# A nanobody against a Pyrobaculum metallopeptidase domain-containing protein

The target is a metallopeptidase domain-containing protein from an unclassified Pyrobaculum, possibly just one domain of it: MEKIERILERYKIYIGVKDVKLVVRPYKTRDAFSDLTNRVIYLNEYLIDDEEVVEYLILRELIHIRLHMYPPMRYTGGLSYAEKFENTLYFLIPKEKVEEIREKMVKKLIEANRRLQ

The starting binder is a 124-residue nanobody: DVQLVESGGGLVQPGGSLRLSCAASGFTFSKYYMSWFRQAPGKEREFIGAISPKSGRSYYAVSEKGRFTISRDNSKNTLYLQMNSLRPEDTAVYYCAAVDMYRFVLDPDGIDYWGQGTLVTVSS

In silico complex, binder last:
């Protein structure tokens, strides 16, 4: 928990989001998700044993919270939601590493779901 | 408009095989995890497996025991499910599903796009 909170605090600074809460629960079917309005990140307890997976999930959800607060304005010709998301994510974790982490996470989620059946 | 259209369902005898297809349009197919779900009568929609948009690596629910193979053809925007050694318990409506590459969920409520389903009946 202390390590996970340290990761959250670091990325909150990089992303520029305040007042984010983190909740860890034993989900069967989800890797992570957020209440974007109340700024709560929910992490799957069965995925938090891998620091790289936790780092990716916290970052991913923080970017969604940021983009909810400051949504892209498509009429001005600025970057789309997906472009802003990808630019931020891949600046902090290289694209090839993100793909490696995601594959590892998917395997972990499927295994955890099977055990809870 | 996003569309996922399944085809290839039908009646098959136990031990038989079927190949399902899902034609996708209205989104960037190569940026989505594609997956198959099924719903048997009186049961909740359950995850069968998924295939990564980039690596093409497929992931399966353990209950399938190697009988099913998921593939995709990004040039045709098409997802496939090869089902072998079919059993009466495989009788269900089979659904194509899509979720963007920045998420992965097994929960039907978290899926971005659904097909309308194709019925598979395995009966002697």
């Amino acid at each position: 928990m202390e390590k996970i909170e340290r990761i959250l605090e670091r990325y909150k600074i990089y992303i520029g989001v305040k007042d984010v809460k983190l909740v860890v629960r034993p989900y069967k079917t989800r890797d992570a998700f957020s209440d974007l309005t109340n700024r709560v990140i929910y992490l799957n307890e069965y995925l938090i044993d891998d620091e790289e997976v936790v780092e990716y999930l916290i970052l991913r959800e923080l970017i969604h919270i940021r983009l909810h607060m400051y949504p892209p304005m498509r009429y001005t010709g600025g970057l789309s939601y997906a472009e802003k998301f990808e630019n931020t994510l891949y600046f902090l974790i290289p694209k090839e590493k993100v793909e490696e982490i995601r594959e590892k996470m998917v395997k972990k989620l499927i295994e955890a779901n099977r055990r809870l059946q | 408009d996003v569309q996922l259209v399944e085809s290839g369902g039908g009646l098959v005898q136990p031990g038989g095989s079927l190949r399902l297809s899902c034609a996708a349009s209205g989104f960037t197919f190569s940026k989505y995890y594609m997956s198959w779900f099924r719903q048997a009568p009186g049961k909740e929609r359950e995850f069968i497996g998924a295939i990564s948009p980039k690596s093409g690596r497929s992931y399966y629910a353990v209950s399938e025991k190697g009988r099913f193979t998921i593939s995709r053809d990004n040039s045709k925007n098409t997802l496939y499910l090869q089902m072998n050694s079919l059993r009466p318990e495989d009788t269900a409506v089979y659904y194509c599903a899509a979720v963007d590459m920045y998420r992965f969920v097994l929960d039907p409520d978290g899926i971005d796009y659904w097909g309308q389903g194709t019925l598979v009946t395995v009966s002697s």

The site is mostly helical. One target helix presents acidic Glu99 and Glu103, basic Arg102 and Lys107, and a hydrophobic strip of Val106, Leu109 and Ile110. The nanobody's CDR1 and CDR2 sit against this helix, while CDR3 covers the strip and reaches both the patch around target Phe85 and Glu86 and the loop carrying target Thr29 and Arg30.

Numbering runs sequentially along each chain and follows no antibody scheme. Every structure here, and every call on whether binding rises, falls or holds, is computed rather than measured. Each variant is built on the best design so far and compared with it.

1. The edit is tyrosine 33 to tryptophan, in CDR1. Predicted verdict: a large gain. The tyrosine lies against target Arg102 and Val106, whereas the tryptophan lies against Glu103 and Val106. The broader indole probably covers this helix face better, and the gain comes even though binder Lys31 loses its salt bridge to target Glu86. Trp33 is carried forward.

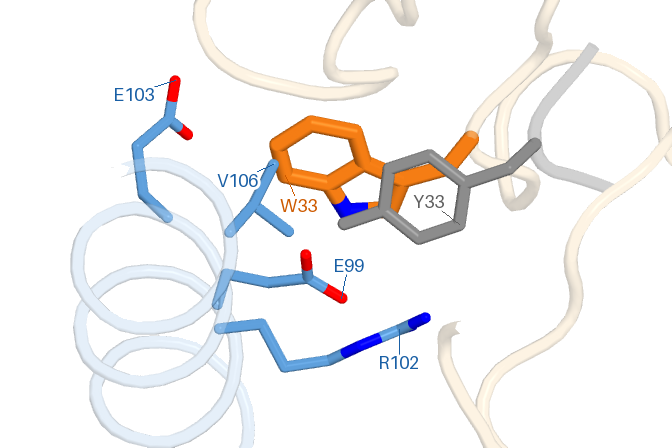
Tyrosine 33 to tryptophan beside target Glu99, Arg102, Glu103 and Val106, with the old side chain gray, the new one orange and target residues blue. Throughout, dashed lines are the polar contacts of just the one model drawn; the discussion ignores those that don't recur across predictions.

2. After lysine 54 to leucine in CDR2, with methionine 101 to valine and leucine 106 to methionine in CDR3, the predicted affinity is higher. Leu54 keeps the lysine's contact with target Glu99 and adds Glu96. Where Met101 only grazes the surface, Val101 rests on target Glu86 and Tyr90 and makes a backbone hydrogen bond to Tyr56. Met106 gives up target Thr29 and Asn113 but adds Val106 to Leu109 and Ile110, a plausible seat for a flexible nonpolar chain. All three edits are kept, though none can be credited alone.

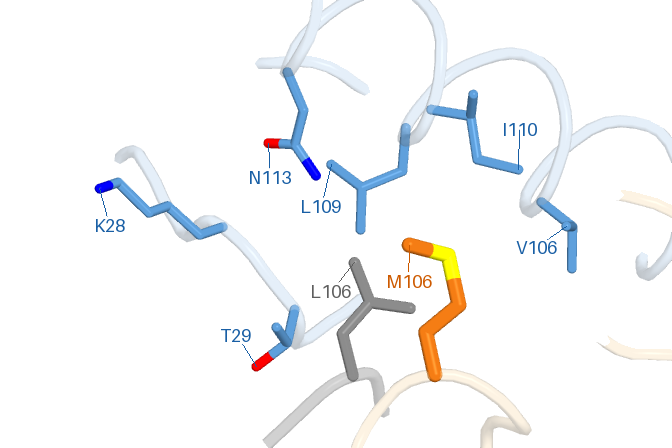
Leucine 106 to methionine, with target Thr29, Val106, Leu109, Ile110 and Asn113.

3. With valine 99 to tyrosine, in CDR3, the binder is predicted to hold the target less tightly. The valine just brushes target Arg102, and the tyrosine finds no lasting partner. Nearby contacts shift, with binder Val101 leaving target Tyr90, so I suspect the ring disturbs the loop. Valine stays.

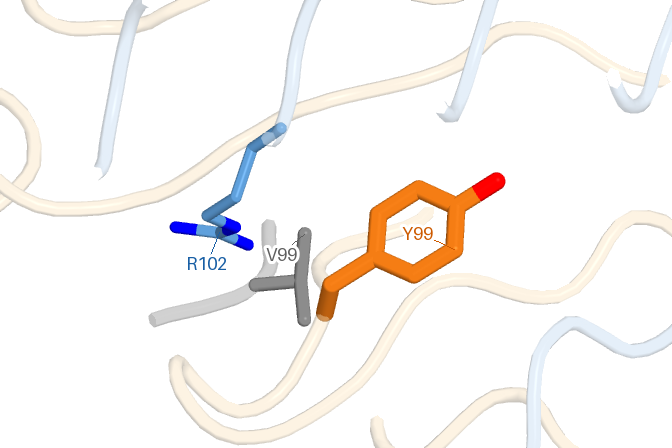
Valine 99 to tyrosine, near target Arg102.

4. Here's my read on tryptophan 33 back to tyrosine: a large loss in computed affinity. In this background the tryptophan hydrogen-bonds to target Glu99 and spans Arg102, Glu103 and Val106, while the tyrosine hardly reaches Arg102 and Val106. Binder Ser52 also loses its hydrogen bond to target Glu103. The exchange favors tryptophan in both directions, so it stays.

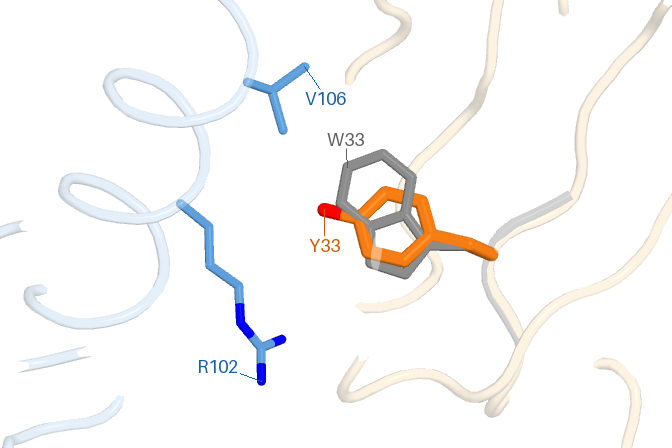
Tryptophan 33 to tyrosine by target Arg102 and Val106, with the old binder laid onto the new pose.

5. The edit is serine 55 to glutamate, in CDR2. Predicted verdict: a large loss. The serine hydrogen-bonds to target Glu103, but the variant cannot be placed reliably, so its contacts are unknown. Repulsion between the new carboxylate and this acidic stretch of helix is a reasonable guess. The edit is dropped.

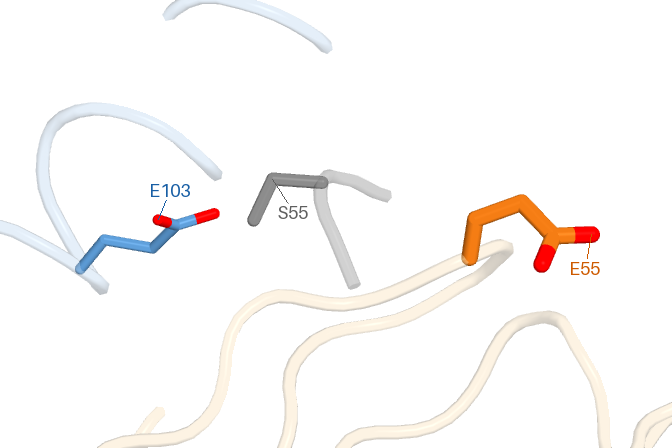
Serine 55 to glutamate near target Glu103, with the variant laid onto the earlier design's pose.

6. After arginine 57 to lysine, in CDR2, the modelled affinity is lower. Both side chains are positive and both only skim target Glu103. Farther away, binder Phe104 loses target Thr29 and Arg30 while other contacts form, but none of this clearly explains the result. Arginine stays.

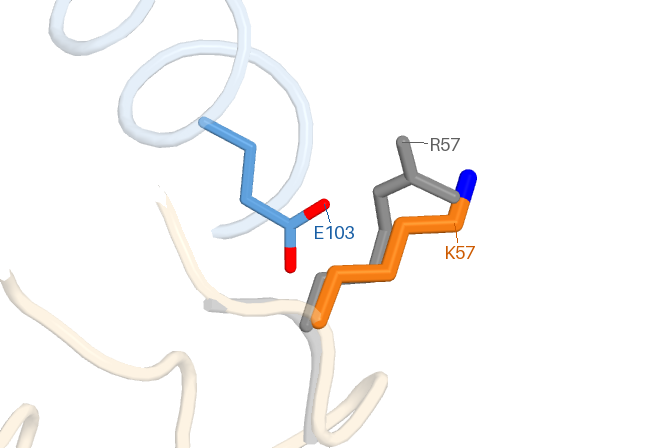
Arginine 57 to lysine, beside target Glu103.

7. With serine 55 to arginine, the binder is expected to bind about as tightly. The serine's hydrogen bond to target Glu103 becomes a salt bridge, and a backbone hydrogen bond to target Glu99 appears. Binder residues 52 to 54 also gain contacts with that glutamate, but Trp33 loses its hydrogen bond to it. These changes may cancel, and the edit is not taken.

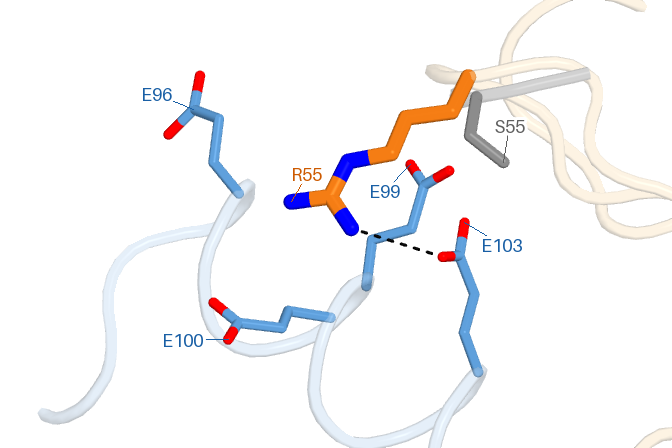
Serine 55 to arginine, among target Glu96, Glu99, Glu100 and Glu103.

8. My read on aspartate 100 to glycine, in CDR3: probably no real difference in predicted affinity. Glycine removes a negative charge close to target Glu86 and keeps the backbone hydrogen bond to target Arg102. Any relief may be small, or offset by a looser loop. Aspartate stays.

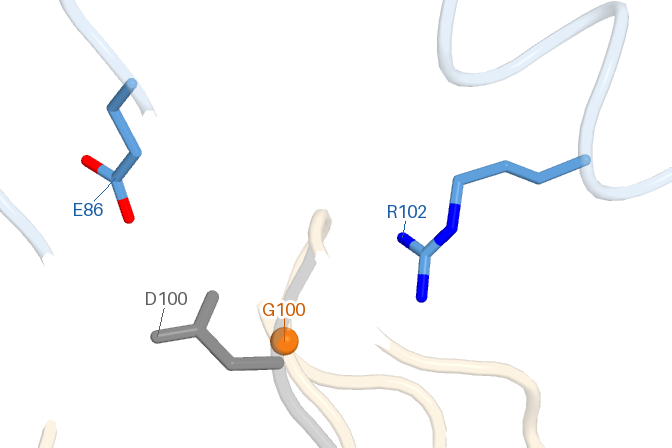
Aspartate 100 to glycine, with target Glu86 and Arg102.

9. The edit is aspartate 100 to serine. Predicted verdict: neutral. Again the charge near target Glu86 goes and the backbone bond to target Arg102 survives, now without glycine's flexibility. Together the two variants suggest that the repulsion costs little and the main chain does the work here. The best design so far is unchanged.

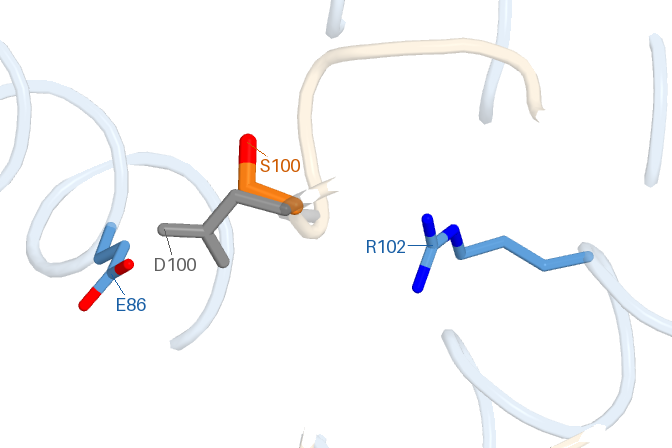
Aspartate 100 to serine, with target Glu86 and Arg102.

10. After tyrosine 59 to asparagine, in CDR2, the computed affinity is much lower. The tyrosine hydrogen-bonds to target Glu103 and lies across Glu103, Val106 and Lys107. Asparagine still touches the latter two but loses the glutamate entirely. It probably lacks both the reach and the flat surface that this helix face needs, and tyrosine is retained.

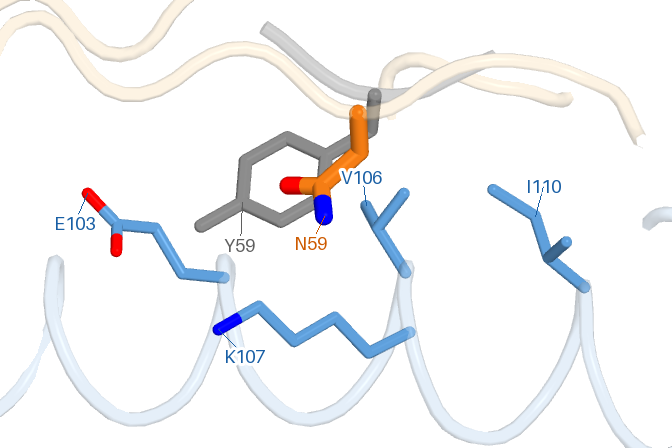
Tyrosine 59 to asparagine, against target Glu103, Val106, Lys107 and Ile110.

11. With valine 101 to tyrosine, the modelled binder appears to bind less tightly. The tyrosine gains a hydrogen bond to target Glu86 and a backbone one to Arg102, but gives up the valine's contact with target Tyr90 and its backbone bond to Tyr56. The new bonds apparently do not pay for a poorer fit, so valine stays.

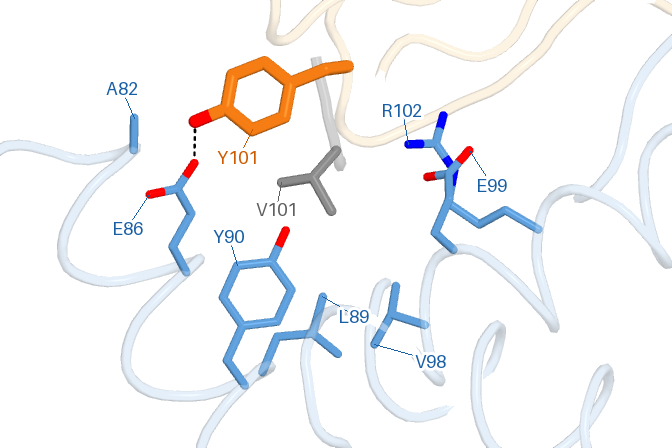
Valine 101 to tyrosine, amid target Glu86, Leu89, Tyr90, Val98 and Arg102.

12. Here's my read on valine 101 to tryptophan: probably a large loss in predicted affinity. No trustworthy pose emerges to compare with the valine's seat on target Glu86 and Tyr90. Taken with the tyrosine result, this suggests room for valine or a pliable methionine, but little for a rigid ring. The edit is discarded.

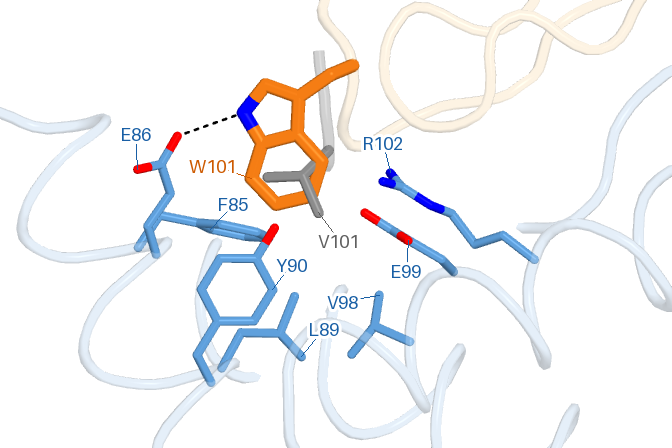
Valine 101 to tryptophan, amid target Phe85, Glu86, Leu89, Tyr90 and Arg102.

13. The edit is arginine 103 to glycine, in CDR3. Predicted verdict: a gain. The arginine offers only a backbone hydrogen bond to target Arg102, and the glycine makes only glancing contact with target Arg60 and Arg102. Next door, binder Tyr102 leaves target Ala82, settles against Arg60 and hydrogen-bonds to Glu61, while binder Val101 loses its bond to target Tyr56. Glycine may let the loop reseat, or it may help by removing a positive charge near two target arginines. Gly103 is carried forward.

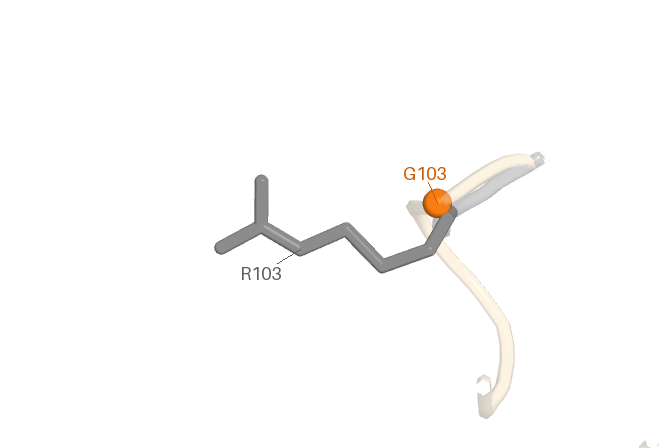
Arginine 103 to glycine, with no target residue close enough to be drawn.

14. After serine 55 to arginine, now alongside Gly103, the predicted affinity is higher. In place of the serine's hydrogen bond to target Glu103, the arginine forms salt bridges with both Glu100 and Glu103, plus a backbone bond to Glu99. Binder Trp33 again loses its hydrogen bond. The bridge to target Glu100, absent in variant 7, may explain the different outcome, though how the CDR3 edit would bring it about is unclear. Arg55 is kept.

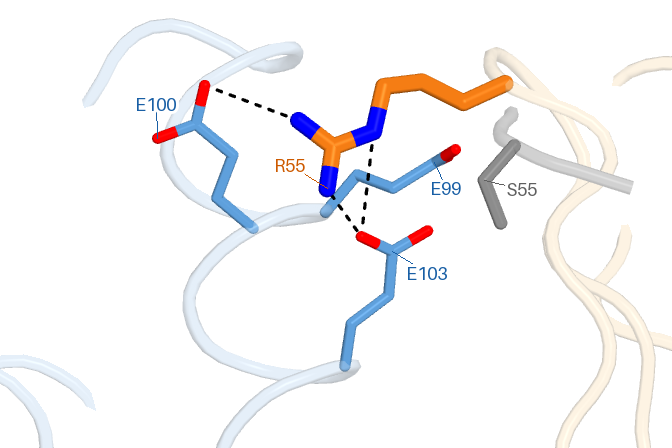
Serine 55 to arginine, with target Glu99, Glu100 and Glu103.

15. With aspartate 107 to glutamate, in CDR3, the binder is predicted to bind less tightly. Both acids form a salt bridge with target Arg30, and the glutamate adds a hydrogen bond to Thr29. However, binder Tyr102 loses its hydrogen bonds to target Arg60 and Glu61, so the longer side chain may displace the rest of the loop. Aspartate stays.

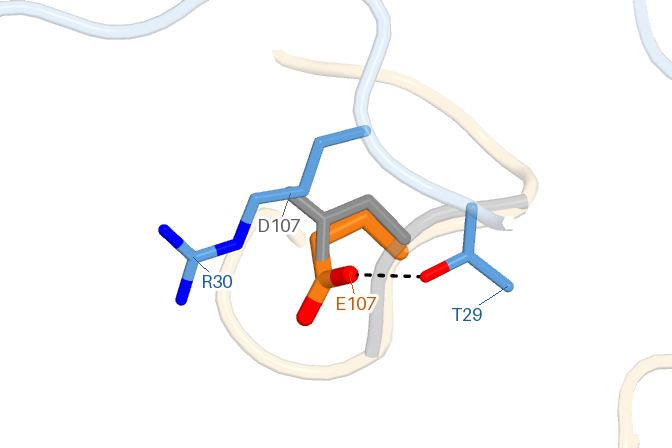
Aspartate 107 to glutamate, beside target Thr29 and Arg30.

16. My read on tyrosine 102 to arginine, in CDR3: probably no real change in computed affinity. The tyrosine engages target Arg60, Glu61, His64 and Phe85. The arginine keeps the last two, with a backbone bond to His64, and trades the others for target Tyr81 and Ala82. It looks like an even exchange, and tyrosine is retained.

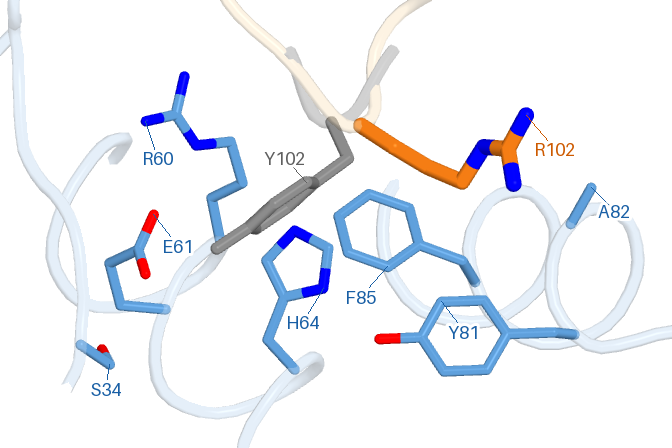
Tyrosine 102 to arginine, among target Arg60, Glu61, His64, Tyr81, Ala82 and Phe85.

17. The edits are proline 53 to serine in CDR2, with tyrosine 102 to arginine and methionine 106 to leucine in CDR3. Predicted verdict: neutral. Ser53 replaces the proline's packing against target Glu99 with a hydrogen bond, and the new arginine sits as in variant 16. Leu106 holds target Val106 and Leu109 but loses Ile110. The effects could each be small or could offset one another, and none of the edits is kept.

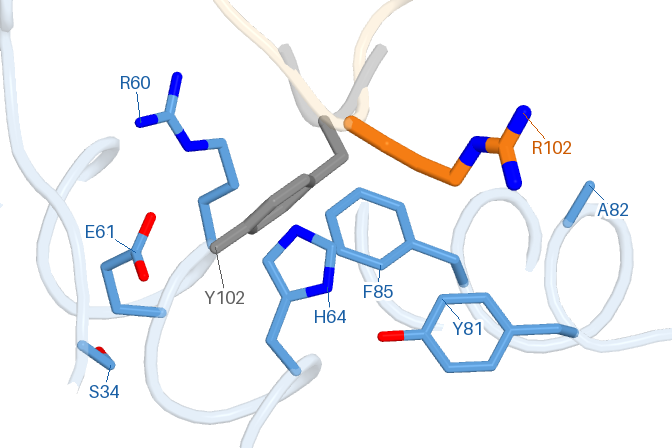
Tyrosine 102 to arginine in the three-edit variant, with target Arg60, Glu61, His64, Tyr81, Ala82 and Phe85.

The best design overall is variant 14, which carries Trp33, Leu54, Arg55, Val101, Gly103 and Met106. Its interface is modelled with confidence, and it is predicted to bind far better than the starting nanobody.

Its sequence is: DVQLVESGGGLVQPGGSLRLSCAASGFTFSKYWMSWFRQAPGKEREFIGAISPLRGRSYYAVSEKGRFTISRDNSKNTLYLQMNSLRPEDTAVYYCAAVDVYGFVMDPDGIDYWGQGTLVTVSS

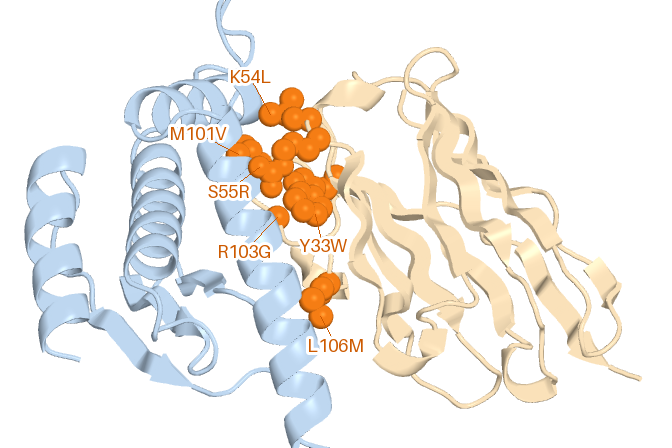
The whole final complex, with the target pale blue, the binder pale orange and the side chains that differ from the start as orange spheres.

Against this target, the predictions favor large aromatics on the helix face around target Glu103 and Val106: tryptophan at binder position 33 and tyrosine at 59. The smaller replacements tried at both are very costly. By the target's glutamates they favor arginine at 55, though its benefit depends on the background, and arginine over lysine at 57.

In CDR3 they favor a compact valine at 101, glycine at 103 and the shorter acid at 107, facing target Arg30. Binder Phe104 and Met106 cover the hydrophobic strip, although neither is tested alone. Position 100 tolerates glycine or serine, and 102 accepts arginine as well as tyrosine. The predictions argue against an acid at binder position 55 and bulky rings at 99 or 101, and they suggest that an extra hydrogen bond is worth little if it unseats the contacts CDR3 already has.